A nanobody against an ArnR1-like winged helix-turn-helix protein

The starting design was a 123-residue nanobody (VHH) that sat with its CDR2 and CDR3 loops against a largely helical site on an ArnR1-like winged helix-turn-helix domain-containing protein from Nitrosopumilus sp. All structures and outcomes here were computed by a model, and none was measured. Numbering runs sequentially along each chain and follows no antibody scheme.

Target sequence: MANPSFERKGVVKIADNLLIKLFEETKGDECESIKIDDIYSRSIISSNSKDETGLKNNVIQHLNELGDITINPKRTEISITPEGISHYKILKRIREEVK

Starting nanobody: QVQLQESGGGLVQAGSSLRLACAATGSTIRNYLVGWYRQAPGKQRGMVAIIYPDGDEEYADSVKGRFTISRDNAKNTVYLQMNSLKPEDTATYYCHALDYHVNRPEGEDGEYWGQGTQVTVSS

Backbone model:
Amino acid sequence: MANPSFERKGVVKIADNLLIKLFEETKGDECESIKIDDIYSRSIISSNSKDETGLKNNVIQHLNELGDITINPKRTEISITPEGISHYKILKRIREEVK
Amino acid sequence: QVQLQESGGGLVQAGSSLRLACAATGSTIRNYLVGWYRQAPGKQRGMVAIIYPDGDEEYADSVKGRFTISRDNAKNTVYLQMNSLKPEDTATYYCHALDYHVNRPEGEDGEYWGQGTQVTVSS
Repeated sequence: MANPSFERKGVVKIADNLLIKLFEETKGDECESIKIDDIYSRSIISSNSKDETGLKNNVIQHLNELGDITINPKRTEISITPEGISHYKILKRIREEVK
Repeated sequence: QVQLQESGGGLVQAGSSLRLACAATGSTIRNYLVGWYRQAPGKQRGMVAIIYPDGDEEYADSVKGRFTISRDNAKNTVYLQMNSLKPEDTATYYCHALDYHVNRPEGEDGEYWGQGTQVTVSS
């Protein structure tokens, strides 16, 4: 079964940026949740990306399949998981530039 | 488990080109985020270029327009084409791979580093 997030350019980059923002806005607190539409909007802006039909769903599905987030039953909010915190720490480290 | 082996480094004159290769064994890296990093003596390791599983790319400002990252899934290899080399590009270059698979064996974080290859650019 093909992973749709790898078939569509930009999904992984936006998802990684979204995970970074999710950690920063929740301070890594797994009990804190953020509205999907709000954090996705900020992630599109910070990635210098253009929103497209279905892109938000691809980004959220990618994070969910990795186990980086928990989605509430109404699919309106997300929170970070322990796996997401571990992934965030790797992403933060590898994105640092030479001083 | 993935093992990464860099190659293609060497001593060249300023203005020359080199192509680095990061060959992976153990598992396919087609779904990995793969990047090239470099470290000069006395400096911290820094990002040079990243290629995402979906083919998106990122570059450090200092190498934009001169370096190109690419992926060849048939050879399980990622390349860094380095053009218009400058003495400031002198460093040990490392390959890094991050696994986006959900079914990793317990205890693995999905992050792998190579041993590095030296690039020295003389004026």

In CDR2, Tyr52, Pro53 and Asp54 gathered around the target's Val12, and Asp54 hydrogen-bonded to the target backbone at Gly10, Val11 and Val12. Nearby, the nanobody's Glu58 formed a salt bridge with the target's Lys13. From CDR3, Tyr100 reached in among several target side chains, while His96, Leu98, Asp109 and Glu111 lay along the target helix bearing Ile90, Arg93 and Ile94. Framework Tyr37 also met that helix, and Asn31 in CDR1 touched the target's Phe6.

Each mutant carried one substitution in the nanobody and was compared with the parent, meaning the best design up to that point.

1. Tyr52Arg, in CDR2, gave a far poorer predicted binder. The parent's tyrosine lay against the target's Val12 and Lys13 and hydrogen-bonded to its Arg95. The mutant could not be placed reliably on the target, so its contacts were unknown. A flexible, positive side chain was probably a bad substitute for a phenol ring beside a lysine and an arginine.

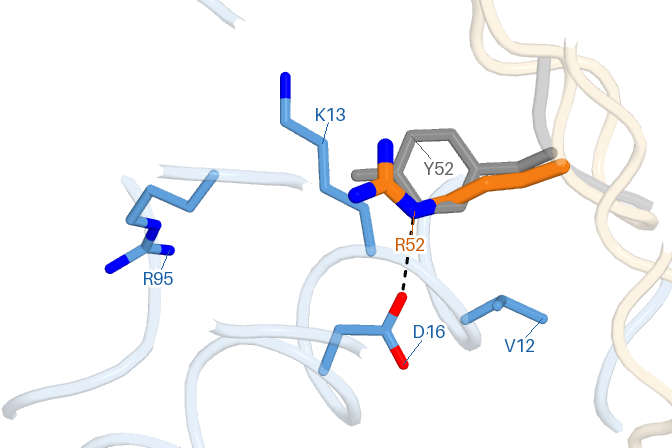
Tyr52Arg with the target's Val12, Lys13, Asp16 and Arg95, showing the old side chain in gray, the new one in orange and target residues in blue. Each close-up shows one of several predicted models, with close polar atoms joined by dashes; a bond that most other predictions lack is treated as absent in the text.

2. Tyr100Val, in CDR3, left predicted binding about level with the parent. Tyrosine had touched the target's Phe6, Val12, Asp16, His62, Leu66 and His87, with a hydrogen bond to Asp16; valine reached only Val12. Elsewhere, framework Met47 gained contact with the target's Arg95 and Glu97, and the nanobody's Asp56 with Lys13, while CDR2 lost some packing on Phe6, Arg8 and Val12. The gains may have offset the losses. Tyrosine was kept.

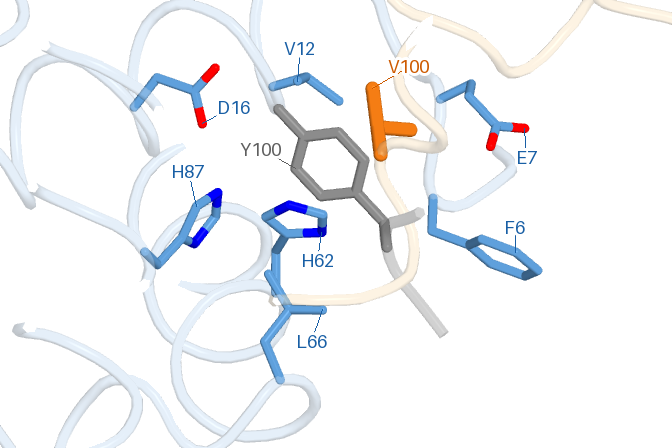
Tyr100Val with target residues including Phe6, Val12, Asp16, His62, Leu66 and His87.

3. With Pro53Val, in CDR2, the nanobody became a much poorer predicted binder. Proline had rested on the target's Phe6 and Val12, and no dependable binding pose emerged with valine. Both residues are nonpolar, so hydrophobic character alone was evidently not enough here.

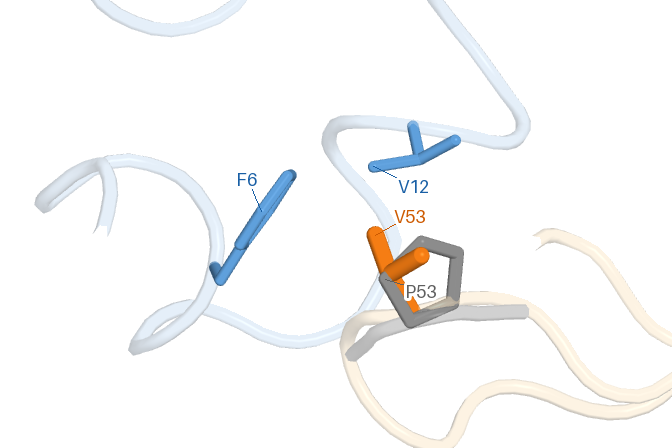
Pro53Val beside the target's Phe6 and Val12.

4. The Pro53Ala mutant was also a far poorer predicted binder, and its placement was uncertain. Alanine offers less surface than proline to the target's Phe6 and Val12 and gives up the ring's restraint on the backbone. Either might have mattered, but there were no reliable contacts to judge by.

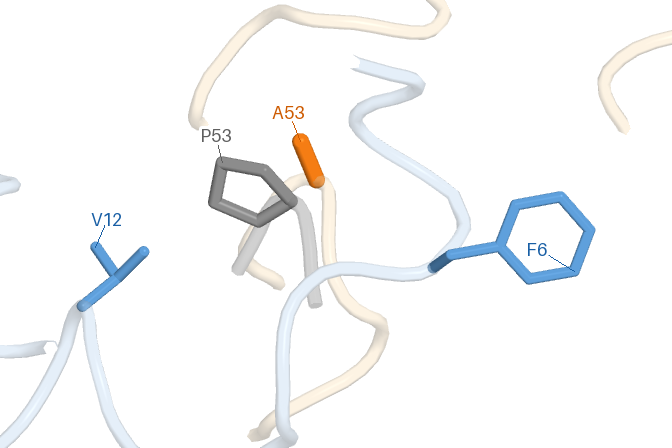
Pro53Ala next to Phe6 and Val12 of the target.

5. Leu98Lys, in CDR3, produced a much poorer predicted binder. Leucine had made a nonpolar contact with the target's Ile90, whereas the mutant found no convincing position on the target. Lysine probably fitted this hydrophobic face of the helix badly, since its charged tip prefers water.

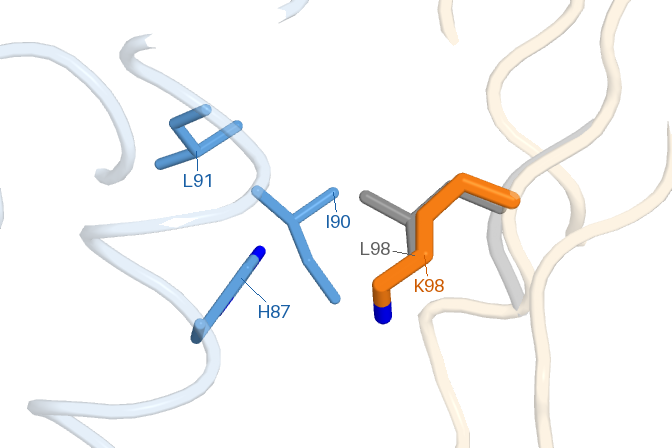
Leu98Lys with the target's His87, Ile90 and Leu91.

6. Tyr52Lys made the nanobody a far poorer predicted binder, with no trustworthy pose. Like arginine, lysine removed the ring that lay on the target's Val12 and Lys13, and it could not accept a hydrogen bond from Arg95. Charge repulsion may have added to the loss of those tyrosine features.

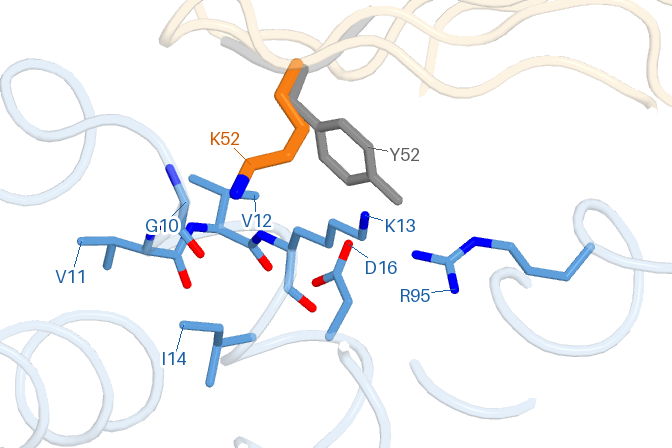
Tyr52Lys laid onto the parent's pose, with target residues including Val12, Lys13, Asp16 and Arg95.

7. The Pro53Leu mutant was neither a better nor a poorer predicted binder to any clear degree. Leucine kept proline's contact with the target's Val12 but not with Phe6. The nanobody's Asn31 and Asp54 also left Phe6, and Asp54 lost its packing on Val12. Framework Ala60 came against the target's Glu97, bringing framework Asp61 near that like charge. Since leucine was tolerated, proline's ring was not indispensable, though the contacts did not explain why valine and alanine had fared so differently. Proline stayed in the parent.

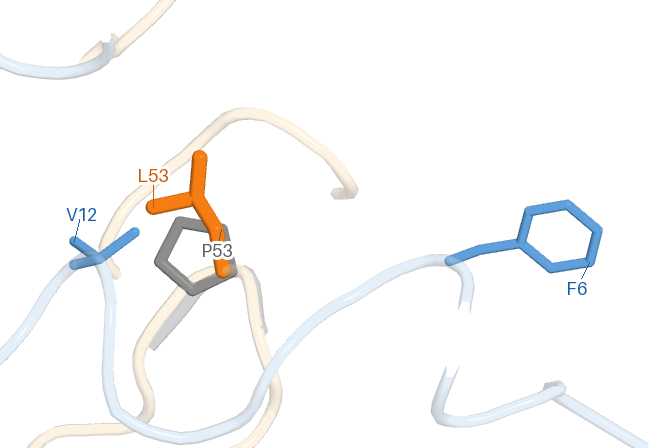
Pro53Leu alongside the target's Phe6 and Val12.

8. Tyr52Asp yielded a much poorer predicted binder. A carboxylate could in principle have paired with the target's Lys13 or Arg95, both contacted by the tyrosine, but the model settled on no reliable complex. With both signs of charge disfavored, the common problem appeared to be the loss of tyrosine itself.

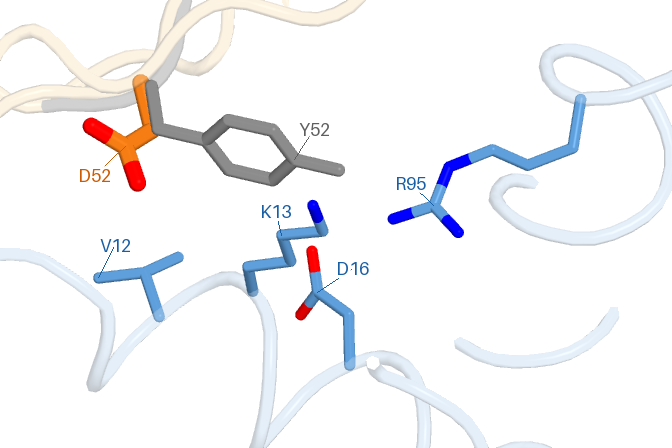
Tyr52Asp superimposed on the parent's pose, with the target's Val12, Lys13, Asp16 and Arg95.

9. The Tyr52His mutant was a far poorer predicted binder and could not be positioned with confidence. Histidine is aromatic and can form hydrogen bonds, but it is shorter and more polar than tyrosine. It may have been unable to cover the target's Val12 and Lys13 while also reaching Arg95.

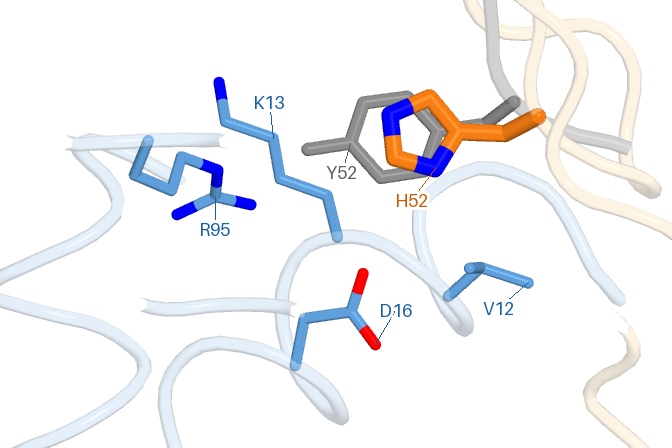
Tyr52His with Val12, Lys13, Asp16 and Arg95 of the target.

10. Pro53Asp gave a poorer predicted binder, though by less than valine or alanine. Aspartate exchanged proline's packing on the target's Phe6 and Val12 for a salt bridge with its Arg8. The nanobody's Asn31 lost contact with Phe6, and Asp54 with Phe6 and Arg8. The ion pair apparently did not repay the lost packing. Leucine had given up Phe6 without a clear penalty, which suggested that Val12 was the more valuable partner.

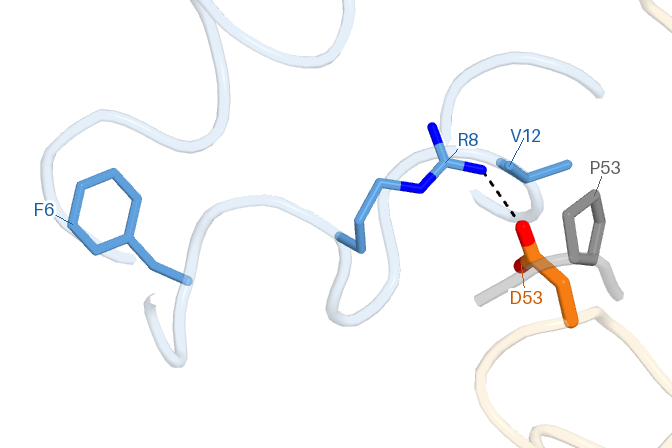
Pro53Asp with the target's Phe6, Arg8 and Val12.

11. Leu98Ile resulted in a poorer predicted binder. Isoleucine touched the target's Ile90 just as leucine had, and no other contact changed, so the contacts did not account for the drop. The two are isomers, and branching closer to the backbone may have made for a less comfortable fit.

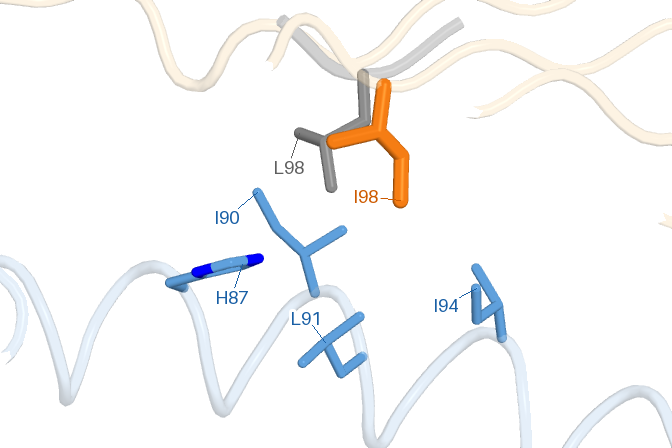
Leu98Ile beside the target's His87, Ile90, Leu91 and Ile94.

12. Tyr52Phe was a far poorer predicted binder, again without a dependable pose. Phenylalanine retained the kind of ring that had lain on the target's Val12 and Lys13 and lacked only the hydroxyl. This pointed to the hydroxyl, probably through its hydrogen bond to the target's Arg95, as a key part of what tyrosine supplied.

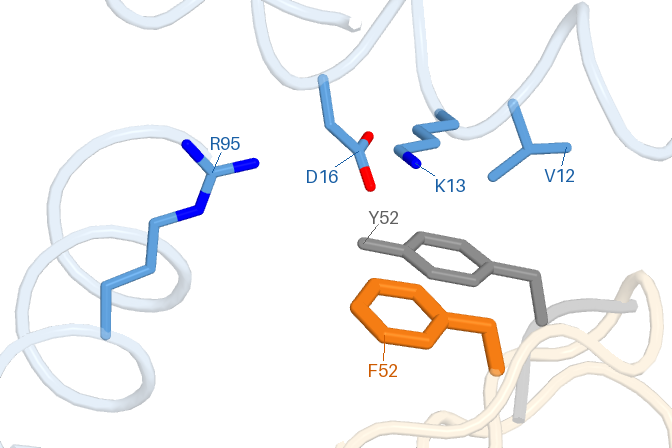
Tyr52Phe near the target's Val12, Lys13, Asp16 and Arg95.

13. Gly55Asn, in CDR2, gave a better predicted binder. Asparagine, like glycine, only grazed the target's Lys9, and the changes lay elsewhere. The salt bridge to the target's Lys13 passed from the nanobody's Glu58 to its Asp56. In CDR3, Tyr100 gained a hydrogen bond to the target's His87 and lost contact with Leu66, while Val102 reached the target's Asn3. The benefit seemed indirect, perhaps from a small adjustment of the CDR2 turn. This mutant became the parent.

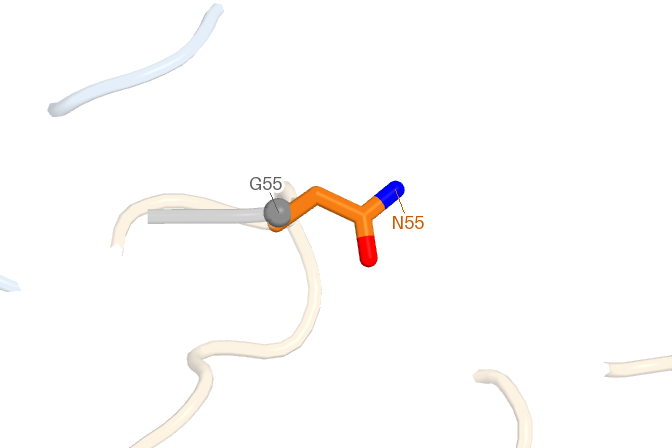
Gly55Asn, with no target residue close enough to be drawn.

14. Pro53Ile, made on the new parent, was a much poorer predicted binder. Proline's packing on the target's Phe6 and Val12 gave way to a complex too uncertain to interpret. Isoleucine and valine both branch at the beta carbon, unlike the tolerated leucine, and may have crowded the loop. That would not explain alanine, so no single property accounted for this position.

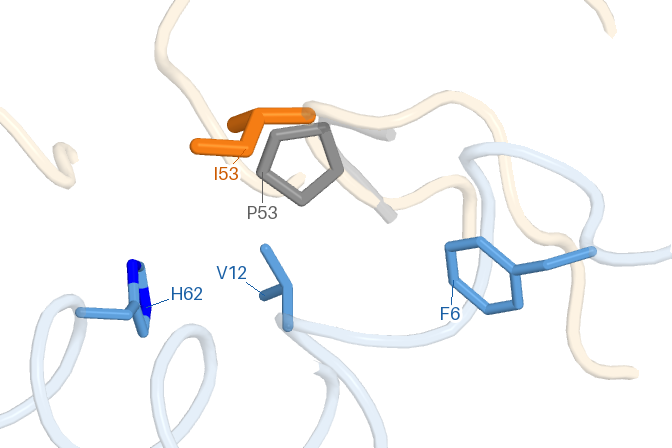
Pro53Ile with the target's Phe6, Val12 and His62.

15. With Tyr100Arg, the nanobody was a far poorer predicted binder. Arginine formed salt bridges with the target's Asp16 and Asp68, touched Leu66, and kept the packing and hydrogen bond with His87, but it lost tyrosine's contacts with Phe6, Val12 and His62. The nanobody's Glu58 paired with the target's Arg95, and its Val102 left Asn3 and gained Leu66. Valine had preserved the Val12 contact at little cost, so losing that contact, or bringing a charge into a partly nonpolar site, may have outweighed the new ion pairs.

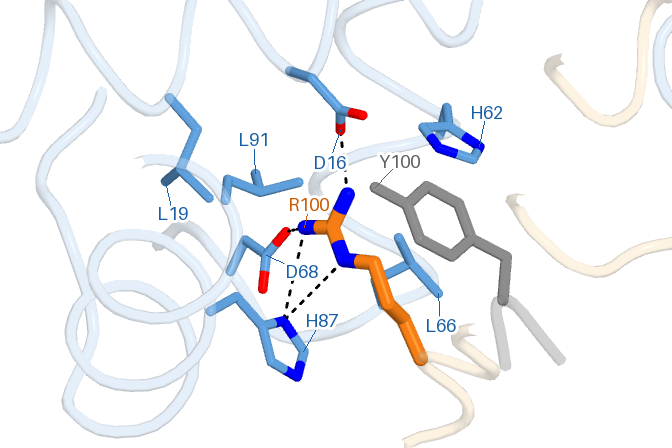
Tyr100Arg among target residues including Asp16, His62, Leu66, Asp68 and His87.

16. Leu98Ala produced a much poorer predicted binder with no well-defined position on the target. A methyl group was probably too short to replace leucine against the target's Ile90. Together with lysine and isoleucine, this suggested that the site needed nonpolar bulk of a particular shape.

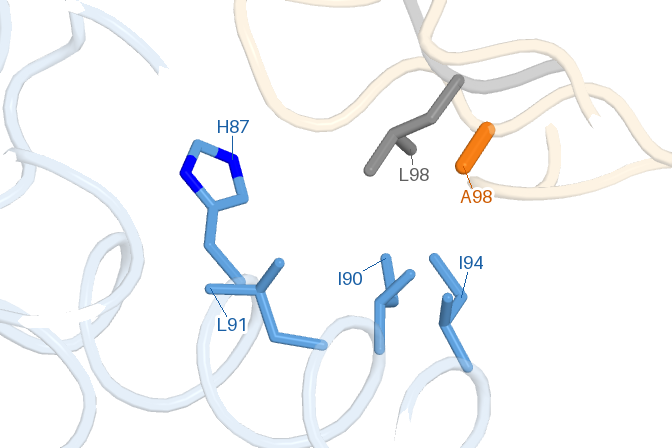
Leu98Ala with His87, Ile90, Leu91 and Ile94 of the target.

17. The Tyr52Asn mutant was a far poorer predicted binder, and its pose was unreliable. An amide can hydrogen-bond, but asparagine probably lacked the reach for the target's Arg95 and the surface to cover Val12 and Lys13. The results at this position were consistent with a need for ring and hydroxyl together.

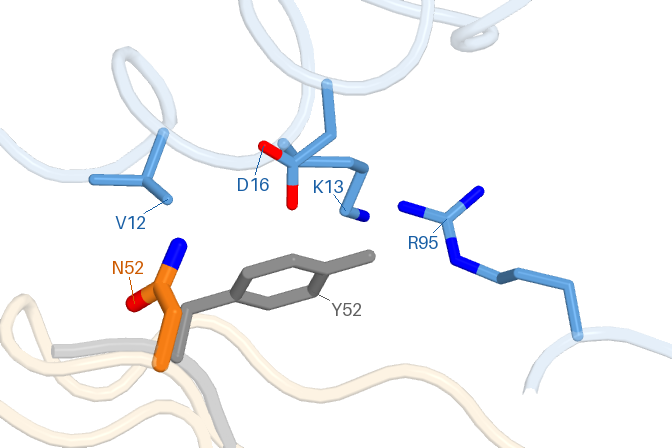
Tyr52Asn placed on the parent's pose, with the target's Val12, Lys13, Asp16 and Arg95.

18. Asn103Pro, in CDR3, made the nanobody a better predicted binder. Asparagine had no consistent contact with the target, and proline merely brushed its Glu65. The nanobody's Tyr100, however, regained its packing on the target's Leu66. Proline restricts the backbone and may have steadied the loop in a shape that seated the tyrosine better. The substitution was kept.

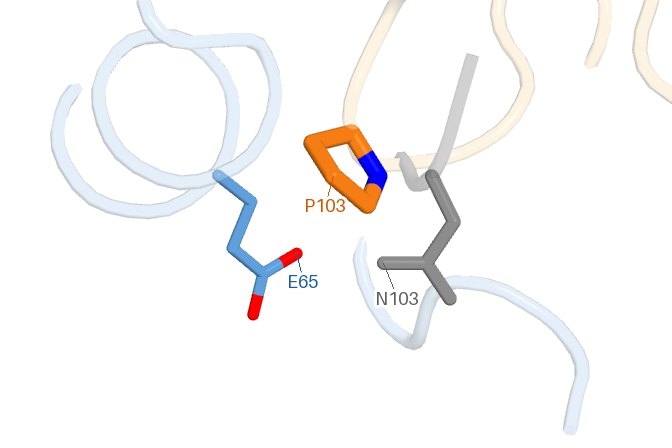
Asn103Pro beside the target's Glu65.

The best design carried Gly55Asn and Asn103Pro. It was a far better predicted binder than the starting nanobody, although its modelled interface was only moderately confident.

Final nanobody: QVQLQESGGGLVQAGSSLRLACAATGSTIRNYLVGWYRQAPGKQRGMVAIIYPDNDEEYADSVKGRFTISRDNAKNTVYLQMNSLKPEDTATYYCHALDYHVPRPEGEDGEYWGQGTQVTVSS

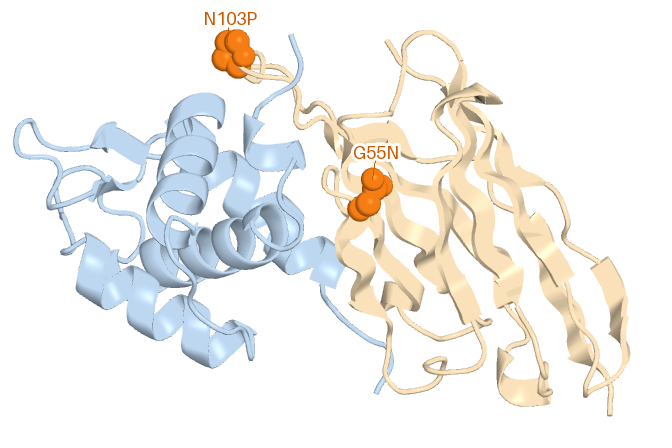
The whole final complex, with the target in pale blue, the nanobody in pale orange and the side chains that differ from the start as orange spheres.

For this target, the predictions favored a binder that gathers around Val12 and covers the helix face at Ile90. Nanobody position 52 called for tyrosine, with its ring on the target's Val12 and Lys13 and a hydrogen bond to Arg95. Position 53 accepted proline or leucine against Val12, and position 98 did best with leucine against Ile90. Position 100 accepted tyrosine or valine, both uncharged and both touching Val12. The final model also used the nanobody's Asp54 on the target backbone, Asp56 on Lys13, Glu111 on Arg93, and Tyr37 and His96 on Ile94, but none of these was tested by substitution.

The predictions disfavored every replacement tried for Tyr52, even phenylalanine, along with alanine, beta-branched residues or lysine at 98 and alanine or beta-branched residues at 53. They also went against trading packing for salt bridges, as with aspartate at 53 or arginine at 100. The predicted gains came from asparagine at 55 and proline at 103, loop residues that scarcely met the target and probably helped by positioning their neighbors.